Client: What is the target, and where does the binder sit?

Consultant: The target is a eukaryotic yippee-like protein. The site consists mainly of strands and loops, with a few helical residues.

Client: Here is the target sequence: MVKTFQAYLPSTNRTYSCVHCRAHLASHDELISKSFQGSQGPAYLFNSVVNVGCGQTEERVLLTGLHAVADIYCECCKTPLGWKYEHAYESSQKYKEGKYIIELAHMIKENGWD

And the starting minibinder: GLSLRNPRDRREVMIKLVKVAQEVVKEEGVKNVDILFKLLYNGKIEYSVKNEKYRKIVEKFRRRAEKAVREIKESR

The predicted pose of the binder on its target:
């Protein structure tokens, strides 16, 4: 695997990293909500992420309505992470557009948590 | 006939499935449970859920969703 474009978050940020390769994924400052449940268990909603690739966008039915989503993965090691909401068709769900779900099973707290 | 490979037909079916999901959510009293369902071309609903708390709920949705797909197929 080639790591020519791995981003690093500032060392003072409370950082979530990929559990498998330790690439930085998101700052705690970008956390929108801890209150989500995904397929693998609890999940966090982030405003923005780093070192994350997106798969093909597909329309999916969720219990919360019709969404267009793309699976996301760690760009550095290709481990699945969760998904990105590209579009929400229900008005009550539009706050999720452009945001990222990462399931807790795929990340660890690494830098800046002390 | 109904073809789930046809984007227009697929969209019509998915809108109906949203109504099924709304009913299940109302009955079960859940929120922020965003498990991805895949509507296969043969009309089956595929999902993967690890949390047993939600497995019963998503199975209820799957069964009703697949019934709804069959009913739309029969009506066309």
């Amino acid at each position: 695997m080639v790591k020519t474009f791995q981003a690093y978050l500032p060392s003072t940020n409370r950082t979530y990293s990929c559990v498998h390769c330790r690439a930085h994924l998101a700052s705690h400052d970008e956390l929108i909500s801890k209150s989500f449940q995904g397929s693998q268990g609890p999940a966090y909603l982030f405003n923005s992420v780093v070192n994350v690739g997106c798969g093909q966008t597909e329309e999916r039915v969720l219990l919360t309505g019709l969404h267009a989503v793309a699976d996301i993965y760690c760009e550095c090691c290709k481990t699945p992470l969760g998904w990105k909401y590209e579009h929400a068709y229900e008005s009550s769900q539009k706050y999720k557009e452009g945001k990222y779900i990462i399931e807790l099973a795929h990340m660890i707290k690494e830098n800046g948590w002390d | 006939g109904l073809s789930l490979r046809n984007p227009r037909d697929r969209r019509e079916v998915m809108i109906k499935l949203v109504k099924v999901a709304q009913e299940v959510v109302k009955e079960e009293g859940v929120k922020n449970v965003d498990i991805l369902f895949k509507l296969l071309y043969n009309g089956k609903i595929e999902y993967s859920v690890k949390n047993e708390k939600y497995r019963k709920i998503v199975e209820k949705f799957r069964r009703r969703a697949e019934k709804a797909v069959r009913e739309i197929k029969e009506s066309r």

Consultant: All the structures and binding effects we discuss are computed predictions, not measurements.

Client: Briefly, how does V18F change binding?

Consultant: It erodes predicted binding. Val18, in the binder's first helix, rests against target Gly65 and Leu66. Phenylalanine trades Leu66 for target Glu90, and binder Met14 loses target Glu59, suggesting the ring is too bulky.

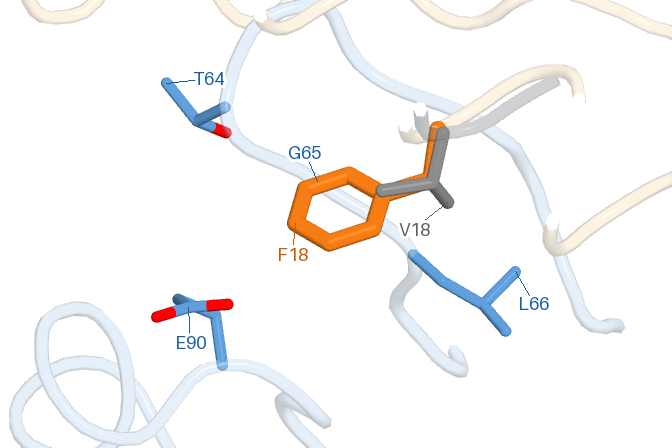
V18F, with the old side chain gray, the new one orange, and target Gly65, Leu66 and Glu90 blue. Here and below, any dashes link polar atoms that lie close in one sampled model; a bond that most other predictions lack is treated as absent in the text.

Client: Assume N32W+S48Y is introduced. Is binding predicted to drop?

Consultant: Yes, it's predicted to drop sharply. Beforehand, binder loop residue Asn32 touches target Phe36 and pairs backbones with Gln37, while binder Ser48's backbone hydrogen-bonds to target Ser39. The variant has no reliable placement, and either large ring could be responsible.

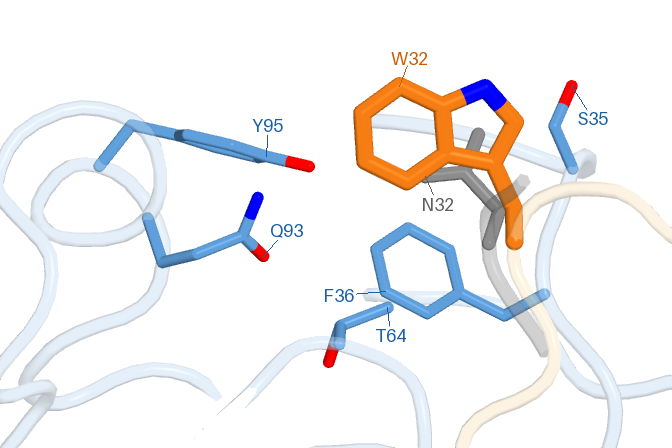
N32W beside target Ser35, Phe36 and Tyr95.

Client: If we introduce V18G, should we expect improvement?

Consultant: Yes, improvement is expected, and this becomes the running best. Glycine only grazes target Val61, Gly65 and Leu66, but binder Gln22, Val33 and Leu36 now reach target Glu90, Gln37 and Arg60, respectively. Removing the side chain may let the helix settle closer.

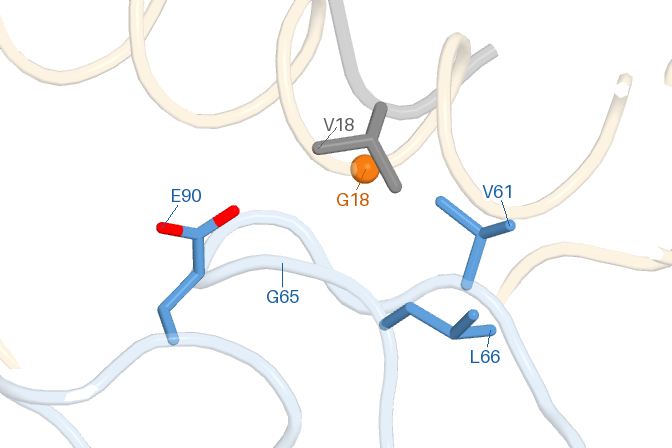
V18G near target Val61, Gly65, Leu66 and Glu90.

Client: What does K31R+F37A do to binding?

Consultant: It severely erodes predicted binding, leaving no dependable bound arrangement. Binder Lys31 has no steady partner, whereas Phe37, in the same loop, lies against target Val61, Leu62 and Leu63. Losing that hydrophobic ring is a plausible cause, though the pair doesn't isolate it.

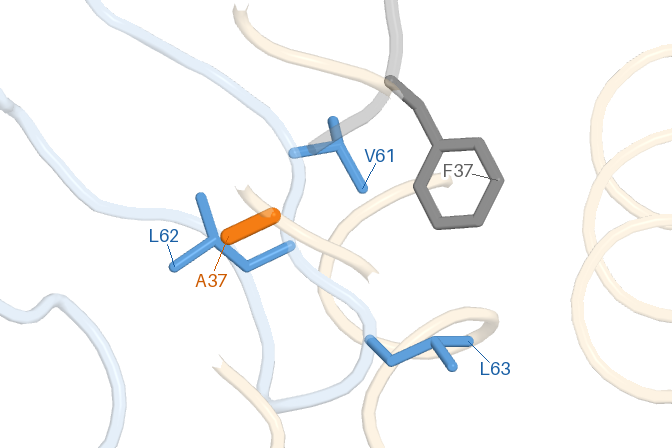
F37A laid onto the earlier design's pose, with target Val61, Leu62 and Leu63.

Client: Suppose we make A21I. Does predicted binding fall?

Consultant: Yes, it's predicted to fall. Ala21, in the binder's first helix, touches target Leu63. Isoleucine also reaches target Val61, but binder Met14 and Leu17 lose that residue, and binder Asn32 loses target Phe36. The larger side chain seems to displace its neighbours.

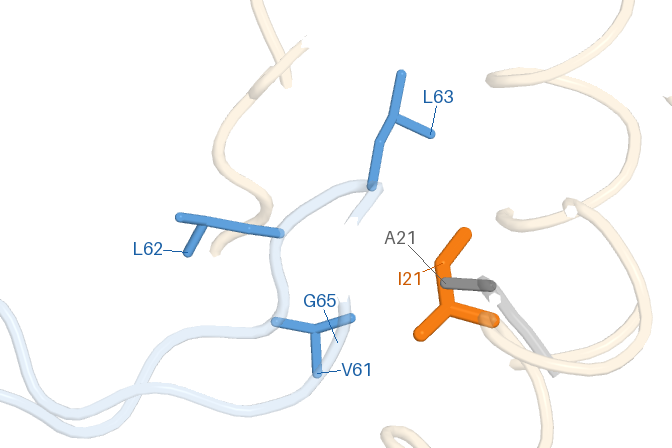
A21I beside target Val61 and Leu63.

Client: Should we expect S48E to improve the binder?

Consultant: No, expect no meaningful change. Glutamate keeps the backbone hydrogen bond to target Ser39 and adds a bond to Gln40, perhaps worth little where water competes. The running best keeps serine.

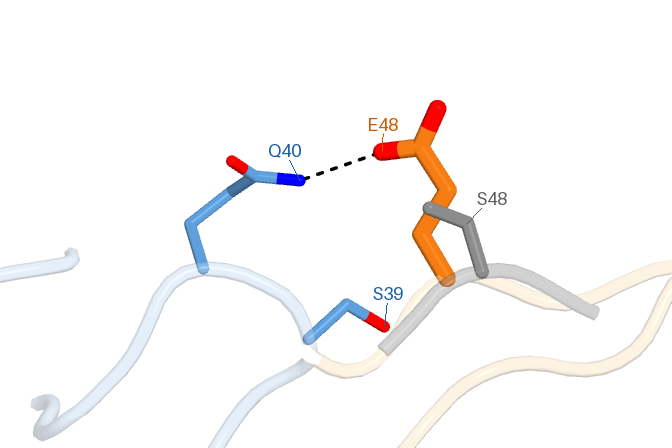
S48E with target Ser39 and Gln40.

Client: How does K19H+K31I affect binding?

Consultant: It greatly weakens predicted binding, and the binder can't be placed with confidence. Neither Lys19 in its first helix nor Lys31 in its loop steadily touches the target beforehand, so the contacts don't explain this.

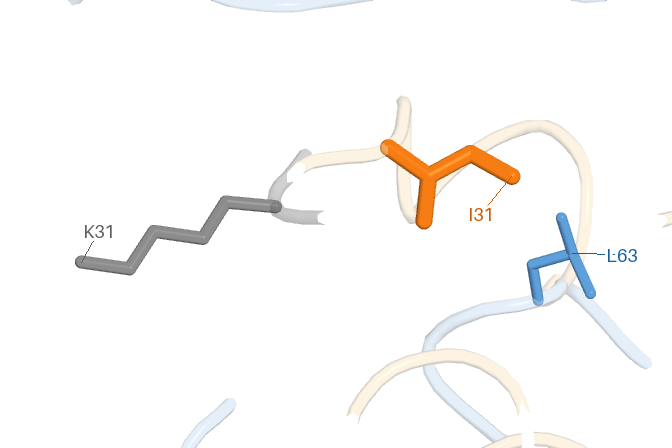
K31I superimposed on the earlier design's pose, with target Leu63.

Client: Assume K50Q is introduced. Is a drop predicted?

Consultant: No, binding is predicted to stay level, and the swap isn't kept. At this binder loop position, both residues pair backbones with target Ser39 and lean on Gln40, which needs no positive charge.

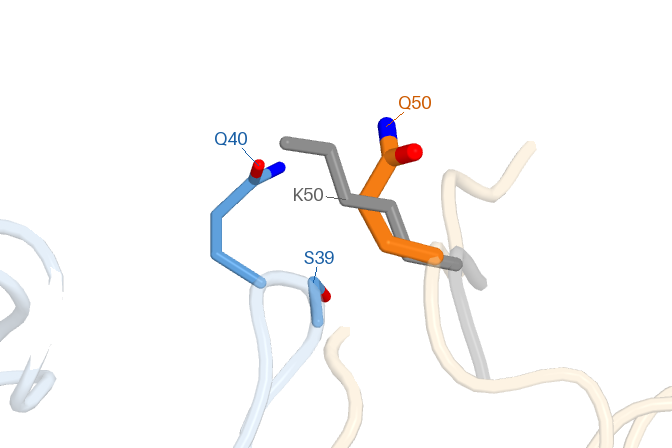
K50Q beside target Ser39 and Gln40.

Client: With N51H, should we expect a better binder?

Consultant: No, expect a steep decline. Binder loop residue Asn51 only brushes target Gln37, yet histidine leaves no trustworthy pose. So light a contact doesn't account for that; asparagine might support the loop's shape.

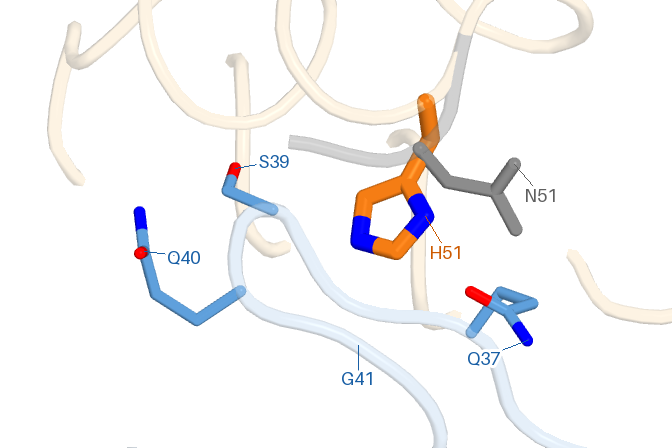
N51H laid onto the earlier design's pose, near target Gln37, Ser39 and Gln40.

Client: How does F37K change binding?

Consultant: It erodes predicted binding drastically. Binder Phe37 covers target Val61, Leu62 and Leu63 while its backbone bonds to Arg60 and Val61. With lysine, no convincing complex emerges, probably because a flexible, charged chain suits that hydrophobic patch poorly.

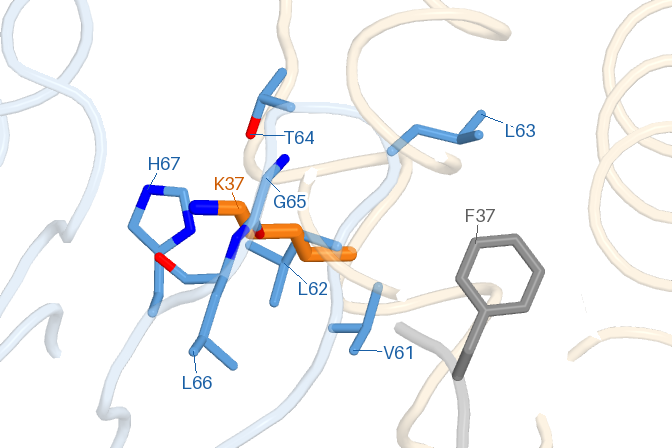
F37K overlaid on the earlier design's pose, along target Val61 through His67.

Client: Suppose K50E goes in. Is binding predicted to weaken?

Consultant: No, it's predicted to hold steady, so the running best retains lysine. The contacts with target Ser39 and Gln40 survive charge reversal, suggesting this position works mainly through its backbone.

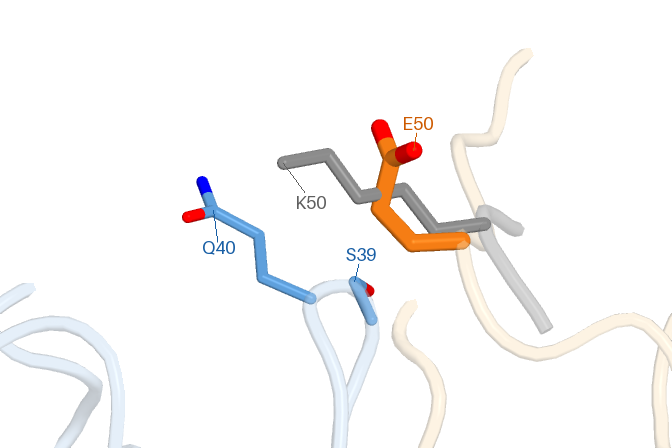
K50E next to target Ser39 and Gln40.

Client: If we introduce G18L, is improvement expected?

Consultant: No, expect a large decline. Where glycine skims the surface, leucine presses on target Gly65 and Glu90. Binder Gln22 loses Glu90, binder Val33 loses target Gln37, and binder Phe37 loses its backbone bond to target Arg60. With glycine ahead of valine, and valine ahead of phenylalanine, space here appears tight.

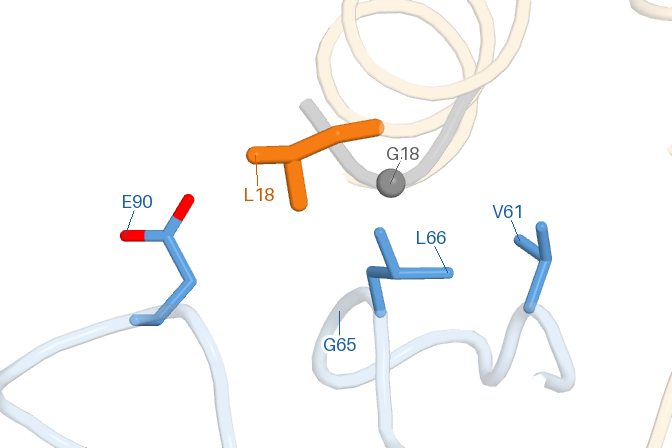
G18L among target Val61, Gly65, Leu66 and Glu90.

Client: What does V25I do to binding?

Consultant: It boosts predicted binding and joins V18G in the running best. Val25, in the binder's first helix, touches target Leu63; isoleucine keeps that and reaches Thr64. Its extra carbon plausibly fills spare room against this target loop.

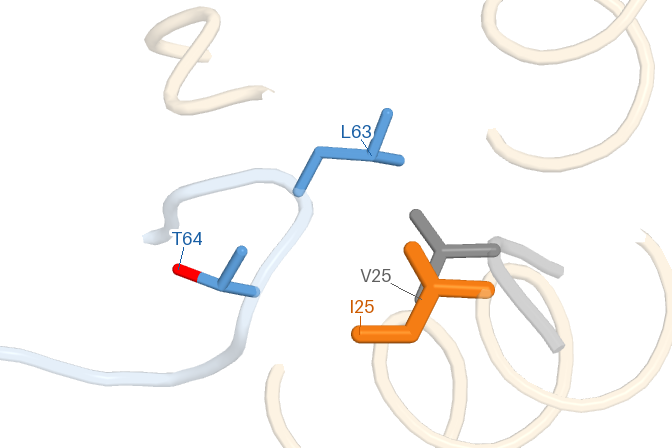
V25I with target Leu63 and Thr64.

Client: Assume L36E+S48E is introduced. Is binding predicted to drop?

Consultant: No, it's predicted to rise, and both swaps enter the running best. Binder loop residue Leu36 lies against target Arg60, Leu62 and Trp83. Glutamate gives up Trp83 and a backbone bond to target Ser39, but forms a salt bridge with the positively charged Arg60. Binder Glu48 again bonds to target Gln40. Elsewhere, binder Met14 gains target Glu59, and binder Gln22 exchanges packing against target Thr64 for a hydrogen bond to Ser92. Since S48E alone is neutral in the earlier variant, the salt bridge is the likelier cause, although L36E is never seen alone.

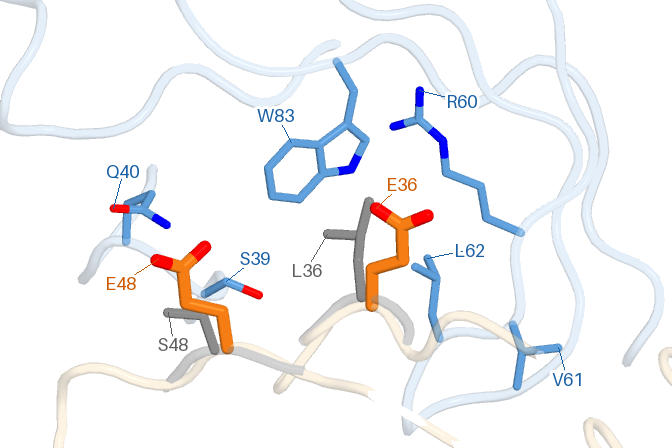
L36E+S48E with target Ser39, Gln40, Arg60, Leu62 and Trp83.

Client: Should we expect Q22T+N32I to improve the binder?

Consultant: No, expect a major decline. In the binder's first helix, Thr22 still touches target Glu90 but lacks glutamine's hydrogen bonds to Ser92 and the Thr64 backbone. Binder Ile32 keeps the backbone pairing with target Gln37 but lacks the bonds asparagine now makes to target Ser35 and Tyr95. Either polar loss, or both, could matter.

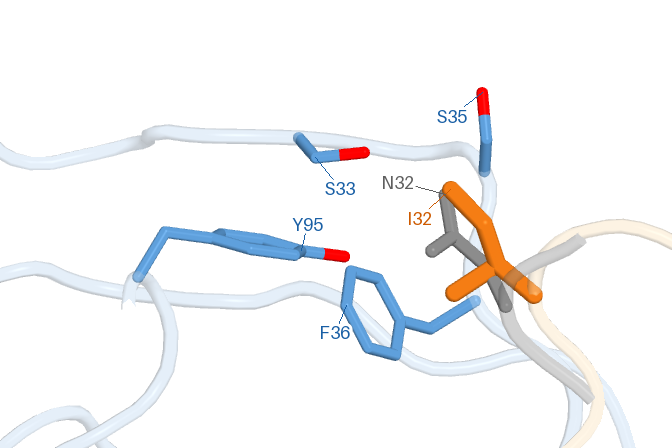
N32I near target Ser33, Ser35, Phe36 and Tyr95.

Client: How does V33L change binding?

Consultant: It leaves predicted binding about as is, and isn't carried forward. Either side chain in this binder loop meets target Gln37 and Leu63. Binder Asp34 gains target Phe36 while binder Phe37 loses target Leu62, possibly an even trade.

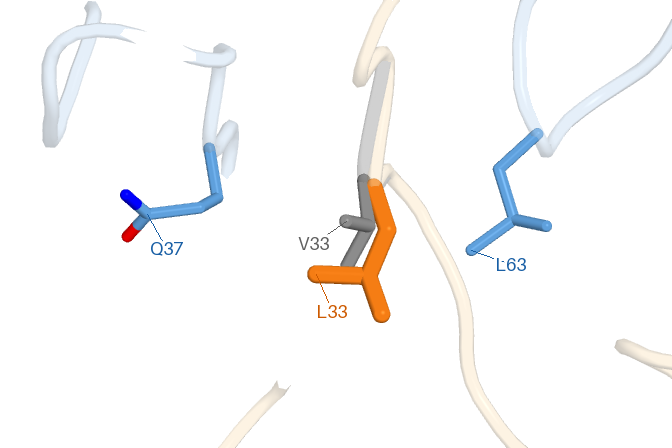
V33L beside target Gln37 and Leu63.

Client: Which design ranks best overall?

Consultant: The one carrying V18G+V25I+L36E+S48E. It is predicted to bind far better than the start, with a confidently modelled interface. Its sequence is: GLSLRNPRDRREVMIKLGKVAQEVIKEEGVKNVDIEFKLLYNGKIEYEVKNEKYRKIVEKFRRRAEKAVREIKESR

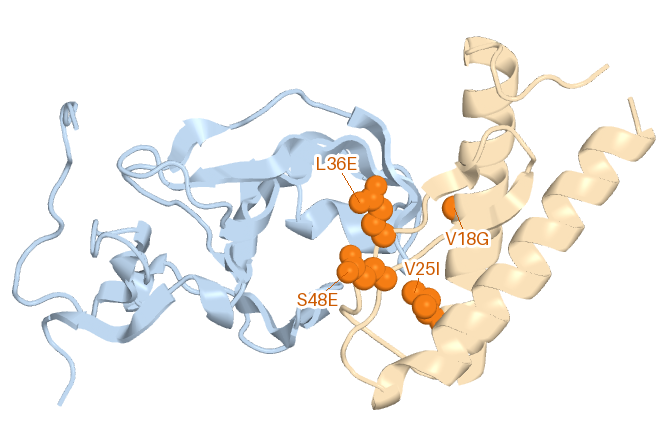
The whole final complex, with the target pale blue, the binder pale orange, and side chains that differ from the start as orange spheres.

Client: So what does this target want from a binder?

Consultant: The predictions favor hydrophobic cover over target Val61, Leu62 and Leu63, supplied by binder Phe37 together with Met14, Leu17, Ala21, Ile25 and Phe61. Along the binder's first helix, they prefer glycine at 18, alanine over isoleucine at 21, and isoleucine over valine at 25.

Around that patch they favor polar partners: binder Glu36 facing target Arg60, and hydrogen-bonding side chains like binder Gln22 and Asn32. Binder Arg11 and Asp34 form modelled salt bridges with target Glu59 and Lys96, respectively, though no swap probes them. Binder position 33 tolerates leucine, 48 glutamate, and 50 either charge.

In the binder, the predictions argue against bulk at 18 or 21, lysine at 37 and histidine at 51. They also disfavor N32W+S48Y, K31R+F37A, K19H+K31I and Q22T+N32I, without settling which swap in each pair does the harm.